# Fitting a helical minibinder to a U2A' family domain

The target is a U2A'/phosphoprotein 32 family A C-terminal domain-containing protein from Percomorphaceae, possibly just one domain of it.

Target sequence: MVKLSAELIEQAAQYTNPVRDRELDLRGYKIPVLENLGATLDQFDTIDFSDNEVRKLDGFPLLKRLKTLLMNNNRICRMGENLERSLPSLSELVLTNNNIQELGDLDPLASVKTLTLLSLLRNPVTNKKHYRLYVINKIPQIRVLDFQKVKLKIYSWSSTTD

Starting binder: EDLQEKAERFLKKVESGKITDPEAQRELLMIVRVWYKVESNYMSDEDKELFIEVIEKLEKMVERN

Computed backbone of the complex, before any changes:
Amino acid sequence: MVKLSAELIEQAAQYTNPVRDRELDLRGYKIPVLENLGATLDQFDTIDFSDNEVRKLDGFPLLKRLKTLLMNNNRICRMGENLERSLPSLSELVLTNNNIQELGDLDPLASVKTLTLLSLLRNPVTNKKHYRLYVINKIPQIRVLDFQKVKLKIYSWSSTTD
Amino acid sequence: EDLQEKAERFLKKVESGKITDPEAQRELLMIVRVWYKVESNYMSDEDKELFIEVIEKLEKMVERN
Repeated sequence: MVKLSAELIEQAAQYTNPVRDRELDLRGYKIPVLENLGATLDQFDTIDFSDNEVRKLDGFPLLKRLKTLLMNNNRICRMGENLERSLPSLSELVLTNNNIQELGDLDPLASVKTLTLLSLLRNPVTNKKHYRLYVINKIPQIRVLDFQKVKLKIYSWSSTTD
Repeated sequence: EDLQEKAERFLKKVESGKITDPEAQRELLMIVRVWYKVESNYMSDEDKELFIEVIEKLEKMVERN
């Protein structure tokens, strides 16, 4: 296991990606806990934590600039409370291939009002009865779930046809 | 579905001209941008070019609206 230290953050690849985001690449370091992210100096639009061993989505300082978190292939089973306070601009959260088991484990995301895109593909929770309807109702700000548009006009909760 | 098929499907969708709603255009742009961020390190140069073409076309559509 590797501590997410300020030194590791400074050594990790940092670049402007082809979609013009400033990106910090922290993939594949066997990081178990998110910490010390103040060392990013809030200079990144995207941080990629894919292929680590993170169990809880928390431990963020105030990162006003951060819009995109890539958390693919971790072990996340819990969300921290009050994520919106630390990540006021968070728009895109990709949690593909994690360990989120219960529909209620998603409830803390309801307060992240900026959240527009969420992926939970390959999590146990996607096998729960009424999974997609639960998420759309609990986190209604989402426009894209599991890389598919949320179609609110016909399928979700209205008798009005469009 | 492999990455090339995905990119071609997005490109066909964009080039069809059927996506005229500005909100739908922005949502598709978001989907493709995030897909690219997730997958770019696993893409061939050919696949990258195809996705960048899709993104650029979508950006122009969104700018016009």

This 65-residue minibinder lays its second helix across the target's strands and neighboring loops. Binder M30, I31, V34, W35 and V38 meet a largely nonpolar patch that includes target V94, L117, V144 and F147. Binder K37 forms salt bridges with target D21 and E92, while helix 3 reaches target V19 and R20.

All structures and binding changes here come from computation, not experiment. Each candidate adds mutations to the reference, the best design so far, and is compared with it. Mutations always refer to the binder.

## The middle of helix 2

What does V34A + K37Y do? Binder V34 packs against target E92, L117 and F147, while K37 adds to its salt bridges a contact with target V19 and a hydrogen bond to T68.

Prediction: The candidate ranks worse, and its placement is uncertain. Alanine offers less packing surface and tyrosine cannot form salt bridges, so either could be responsible.

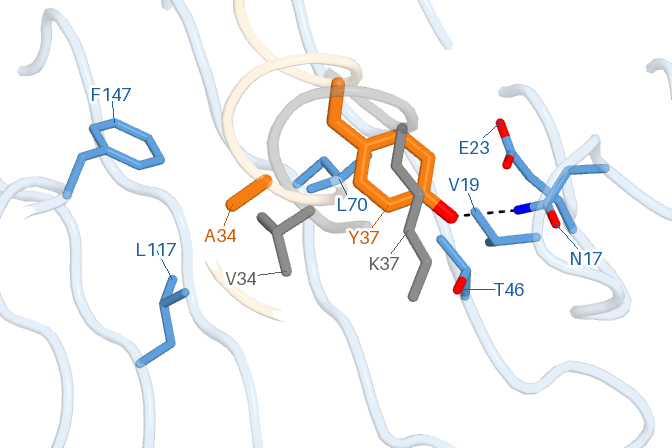
K37Y and V34A near target V19, E23, L117 and F147, with old side chains gray, new ones orange and target residues blue. In every panel, a dashed line is a polar contact in that particular model; the text counts only contacts that most of the models share.

How does R33L + Y36W + N41S compare? Binder R33 rests on target V19 near the like-charged R20, Y36 touches target P18, and N41 touches target R27.

Prediction: It scores below the reference, with no reliable docking position. Removing a possible charge repulsion is not enough in this combination, and the cause remains unclear.

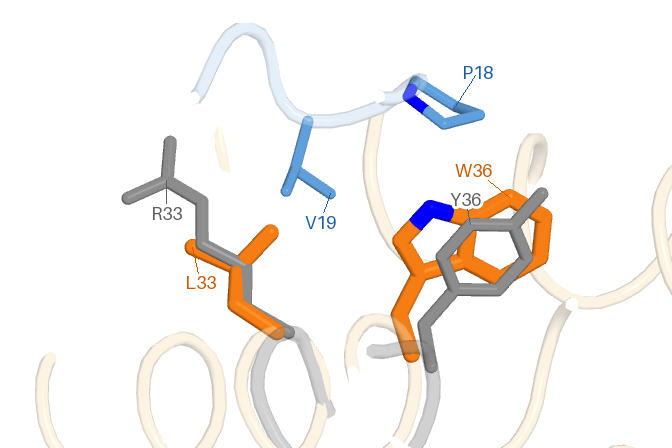
R33L and Y36W beside target P18 and V19, with the variant laid onto the earlier pose.

What follows from A24I + V34H + V38N? Binder A24 grazes target K149, V34 sits against target L117 and F147, and V38 covers target V94.

Prediction: This ranks far lower and cannot be placed with confidence. Putting two polar groups on the nonpolar patch together may be costly.

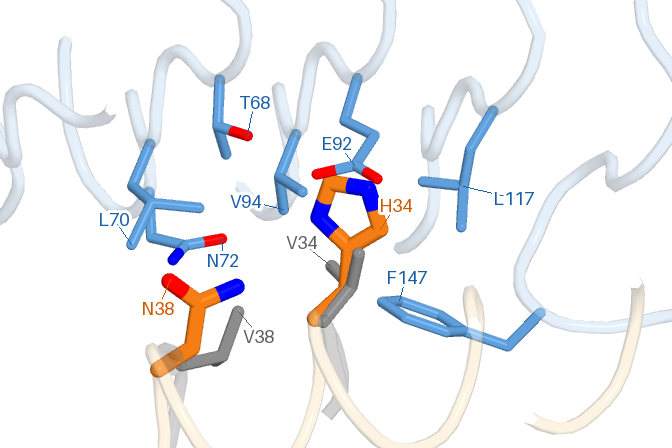
V34H and V38N near target E92, V94, L117 and F147, with the variant laid onto the earlier pose.

Where does R33F + V34T land? Binder R33 contacts target V19, and V34 spans target E92, L117 and F147.

Prediction: It ranks worse and binds in a different pose. F33 meets target N17 and P18, while T34 keeps only F147. The new ring may be pulling the helix out of position.

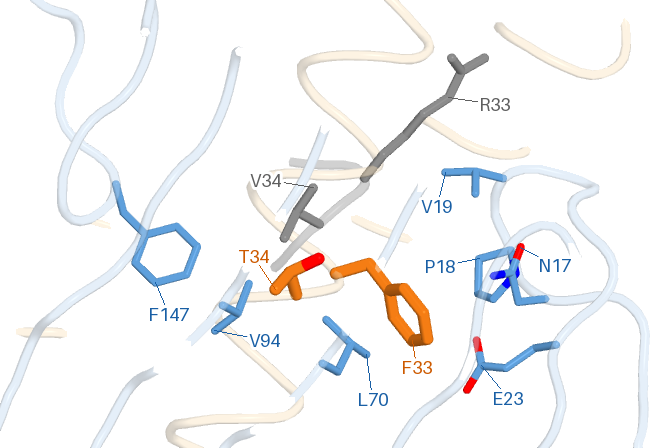
V34T and R33F near target N17, P18, V19 and F147.

## Along helix 2 and across to helix 3

What is the effect of I31V + I52T + E59K? Binder I31 packs on target V144, I52 brushes target P18, and E59 pairs with target R20.

Prediction: The mutations are predicted to destabilize the complex. V31 and T52 keep similar contacts, but K59 has no lasting partner, making the lost salt bridge a plausible cause.

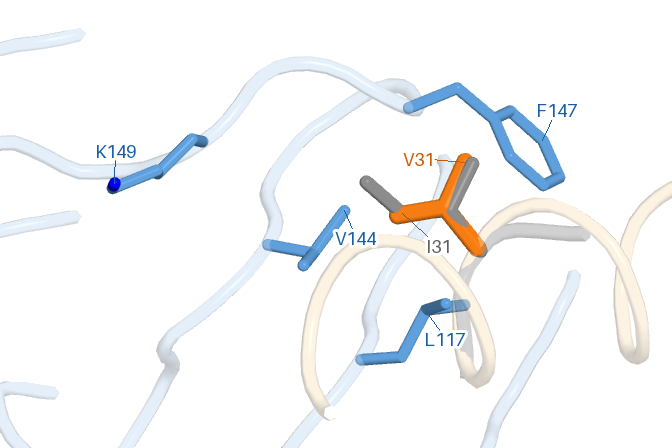
I31V near target L117, V144, F147 and K149.

How does I31Y + W35I + V38W fare? The original side chains lie against target V144, F147 and V94, respectively.

Prediction: It scores far below the reference, and no dependable pose emerges. Large rings at 31 and 38 may crowd a face that must lie close to the target.

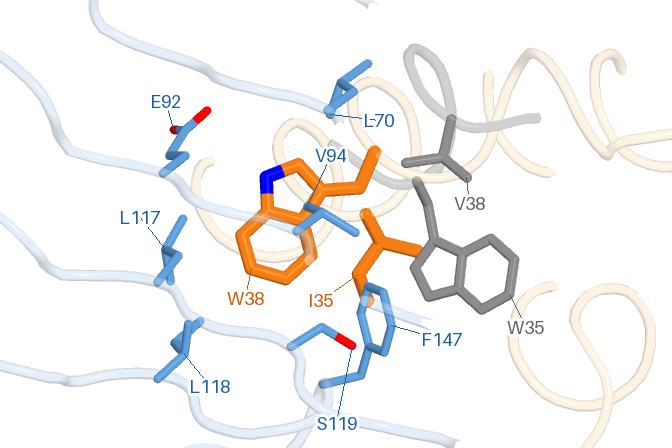
V38W and W35I near target L70, V94, L117 and F147.

What happens with A24D + M30L? Binder A24 only skims target K149, and M30 packs against target T116 and L117.

Prediction: The candidate ranks better and becomes the reference. D24 forms a salt bridge with target K149. L30 keeps the methionine's contacts and adds target E92 and V144, while binder I31 gains target F147. Both charge pairing and closer packing probably contribute.

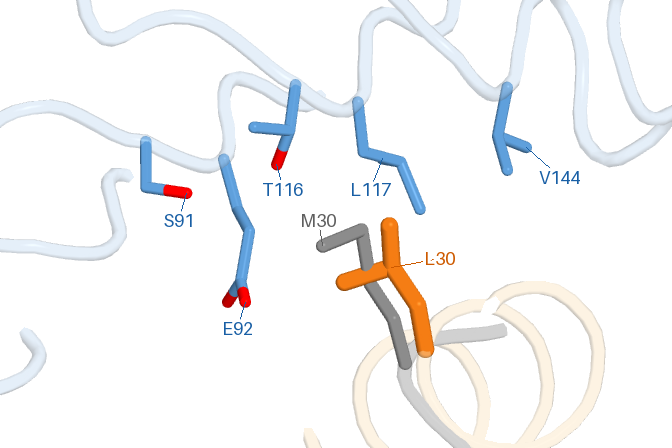
M30L among target E92, T116, L117 and V144.

What about E23R + Y36H + I55R? Binder E23 just reaches target R143, Y36 lies on target P18, and I55 grazes target V19.

Prediction: It ranks lower, with an altered pose. Binder R23 now sits near the positive target R143, and neither H36 nor R55 holds a contact. Repulsion and lost packing are both plausible costs.

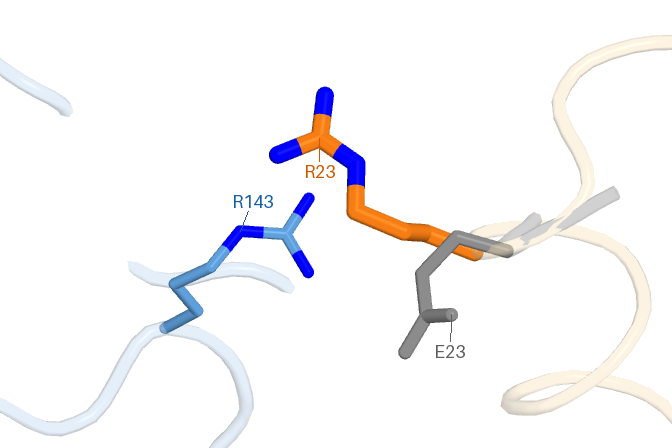
E23R beside target R143, with the old binder laid onto the new pose.

## Helix 2 and the loop that follows

How does V34L + Y42H compare? Binder V34 contacts target E92, L117 and F147, and Y42 hydrogen-bonds to target R27 and D51.

Prediction: It ranks far worse, leaving the binding position unresolved. Leucine may be too long for the space at 34, and histidine too short to replace the tyrosine's bonds.

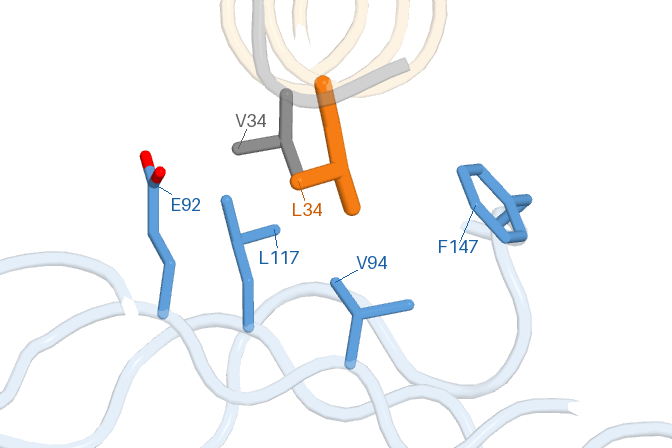
V34L near target E92, V94, L117 and F147.

What does D24N + N41D change? Binder D24 pairs with target K149, and N41 rests against target R27.

Prediction: The pair is predicted to destabilize the complex greatly. D41 gains a salt bridge with target R27, but N24 keeps only a hydrogen bond to K149. Binder I31 also loses target F147, and Y42 loses target D51. Nearby target E23 and D25 may make an acid unwelcome at 41.

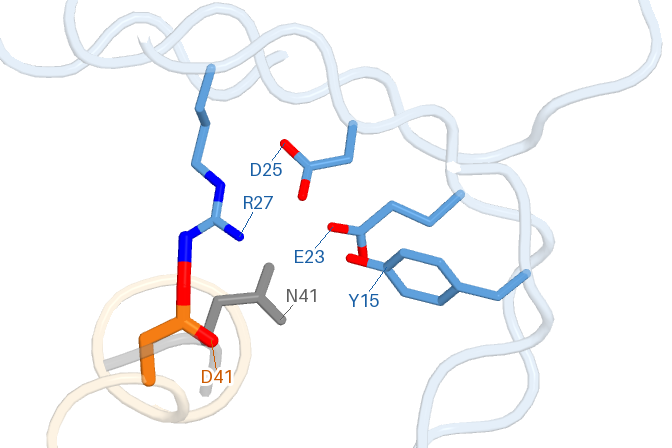
N41D near target Y15, E23, D25 and R27.

Where does V38F + N41V + Y42H rank? Binder V38 touches target V94, N41 touches target R27, and Y42 bonds to target R27 and D51.

Prediction: It ranks far lower. F38 spreads over target L70, N72, V94 and F147, and V41 still meets R27, but H42 makes no stable contact. Both candidates containing Y42H fall steeply, suggesting that the tyrosine matters, although neither isolates it.

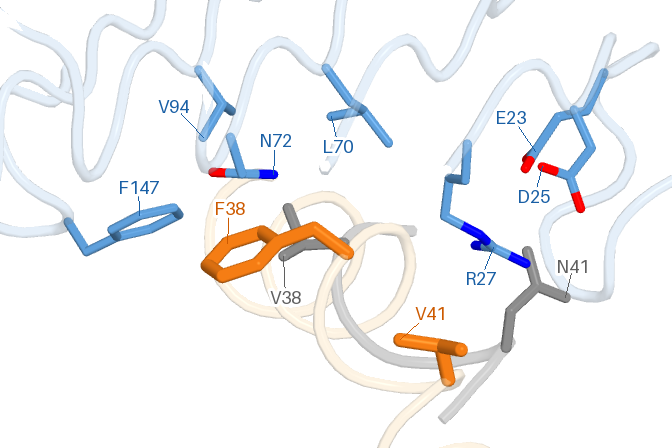
V38F and N41V near target R27, L70, N72, V94 and F147.

## The length of helix 2

What comes of E27K + V34A? Binder E27 lies against target R143 and K149, while V34 meets target E92, L117 and F147.

Prediction: This scores far below the reference and has no trustworthy placement. Lysine would face positive neighbors, and alanine may again leave a gap.

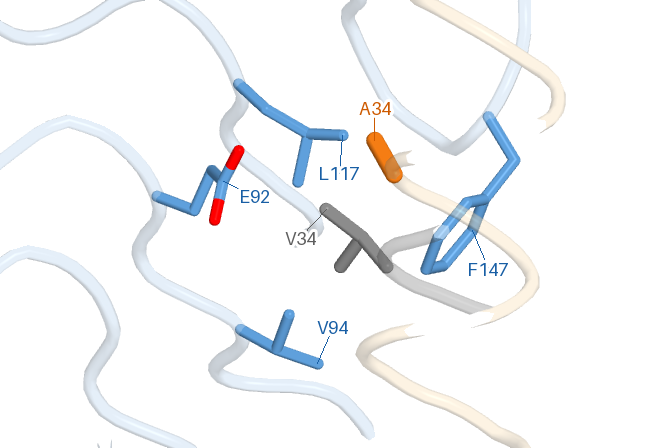
V34A near target E92, V94, L117 and F147.

How does E27Y + V38I + S40F fare? Binder E27 contacts target R143 and K149, V38 contacts target V94, and S40 has no regular partner.

Prediction: The candidate ranks higher and is carried forward. Y27 packs against target V144, Q148 and K149 and hydrogen-bonds to the F147 backbone. I38 adds target L70, and F40 covers target Y15, N17, P18 and E23. The broader packing appears to outweigh the loss of binder R33's hydrogen bond to the target V19 backbone.

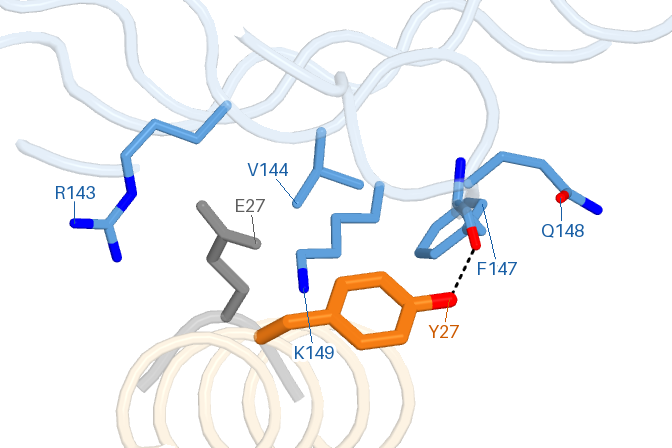
E27Y near target R143, V144, F147, Q148 and K149.

What does E1M + F40Y + K48I do? Binder E1 and K48 make no steady contact, while F40 covers target Y15, N17, P18 and E23.

Prediction: It ranks worse. Y40 gains a hydrogen bond to target Y15 but loses E23, and binder R33 pairs with target D21. M1 and I48 stay off the target. These contacts do not clearly explain the decline.

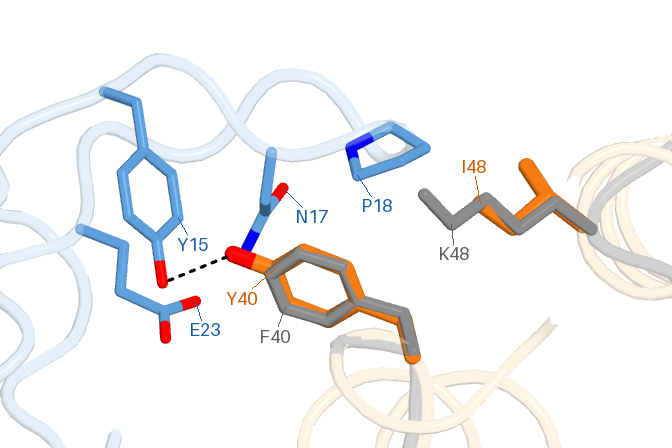
F40Y and K48I, with target Y15, N17, P18 and E23.

What follows from V34T + Y36F + N41K? Binder V34 meets target E92, L117 and F147, Y36 covers target P18 and V19, and N41 bonds to target Y15 while touching R27.

Prediction: The set is predicted to stabilize the complex and becomes the reference. T34 and F36 preserve the packing, while K41 forms salt bridges with target E23 and D48 despite the nearby R27. Binder R33 pairs with target D21, and Y27 trades its target F147 bond and Q148 contact for R143.

The lysine's salt bridges are a likely gain, though not separately tested. V34T also appeared in the lower-ranked R33F candidate, so its companions seem to matter.

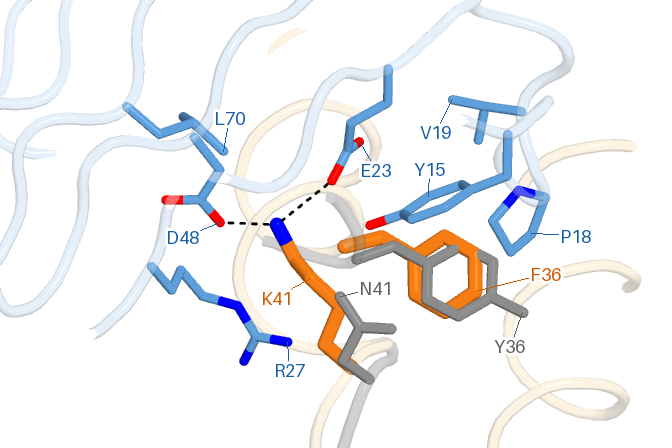
N41K and Y36F near target P18, V19, E23, R27 and D48.

## The contact face and its surroundings

How does I31W + V32W + I52D compare? Binder I31 packs against target V144 and F147, V32 has no steady partner, and I52 rests on target P18.

Prediction: It ranks far worse, and the pose shifts. W31 retains only target F147, while W32 and D52 hold no contacts. As with I31Y, a large ring may not fit here.

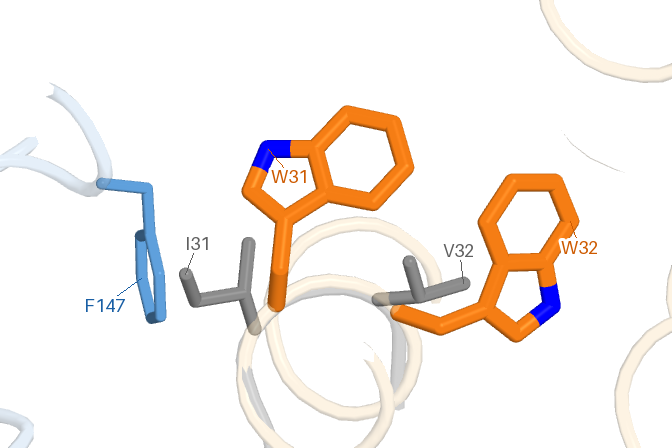
I31W and V32W with target F147, the old binder laid onto the new pose.

What happens with F10L + R33Q + T34D? Binder F10 is away from the interface. R33 packs on target V19, bonds to its backbone and pairs with D21, and T34 meets target E92, L117 and F147.

Prediction: The candidate scores far below the reference and cannot be docked reliably. Aspartate would put a negative charge beside target E92 and the nonpolar patch, while glutamine would forfeit a salt bridge.

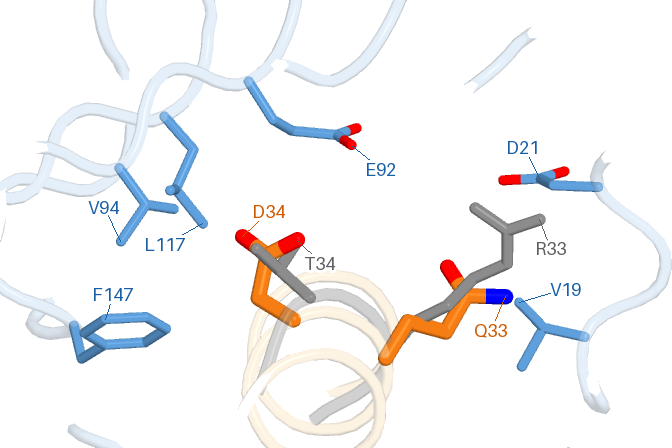
R33Q and T34D near target V19, D21, E92 and F147, with the variant laid onto the earlier pose.

Where does F10L + I38Q + K41Q land? Binder F10 has no target partner, I38 covers target L70 and V94, and K41 pairs with target E23 and D48 beside R27.

Prediction: It ranks about level with the reference, which is kept. Q38 hydrogen-bonds to target N72, Q41 bonds to target Y15 and D25, and binder W35 packs on target F147. These contacts may offset the lost packing and salt bridges. F10L is tolerated here, pointing to R33Q or T34D for the preceding drop.

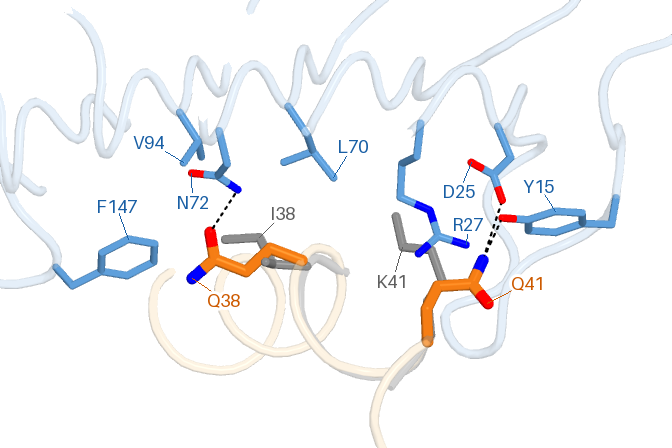
K41Q and I38Q near target Y15, D25, R27, N72 and V94.

What is the effect of W35Q + F51T? Binder W35 now only brushes target F147, and F51 makes no steady contact.

Prediction: It scores above the reference and replaces it. Q35 packs on target F147, while T51 stays off the target. Binder I31 gains target Q148, and L30 loses target V144. A slimmer side chain at 35 may sit more comfortably, but the contacts only partly explain the gain.

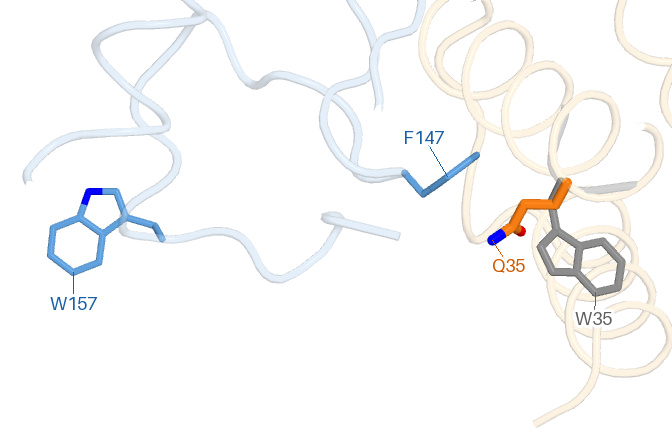
W35Q near target F147 and W157.

## The whole interface

The best design carries A24D + E27Y + M30L + V34T + W35Q + Y36F + V38I + S40F + N41K + F51T. It ranks far better than the start, with a confidently predicted interface.

Best binder: EDLQEKAERFLKKVESGKITDPEDQRYLLLIVRTQFKIEFKYMSDEDKELTIEVIEKLEKMVERN

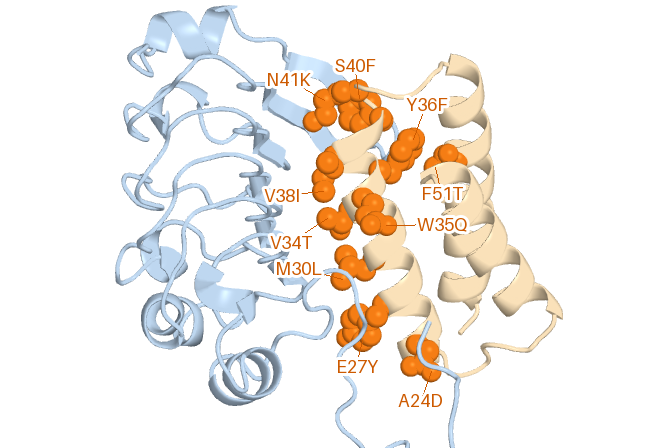
The final complex, with the target pale blue, the binder pale orange and side chains that differ from the start as orange spheres.

Because mutations came in groups, preferences at single positions are inferences. At the center, the predictions favor moderate side chains over the target patch formed by L70, V94, L117, V144 and F147: leucine at binder 30, isoleucine at 31 and 38, valine or threonine at 34, and glutamine at 35. Aromatic rings suit the margins, with binder Y27 near target V144 and K149, and F36 and F40 around target P18.

The favored charges complement their surroundings. Binder D24 meets target K149, K37 meets D21 and E92, and K41 meets E23 and D48, although glutamines at 38 and 41 together offer a comparable hydrogen-bonding alternative. The best design also keeps binder R33 on target V19, Y42 on target R27, and an acid on helix 3, now E56, against target R20. Binder R9 and K13 pair with target D162.

The predictions argue against large rings at binder 31 and 38, changes of size or charge at 34, positive residues facing target R143 and K149, an acid at 41, and giving up binder K37 or Y42.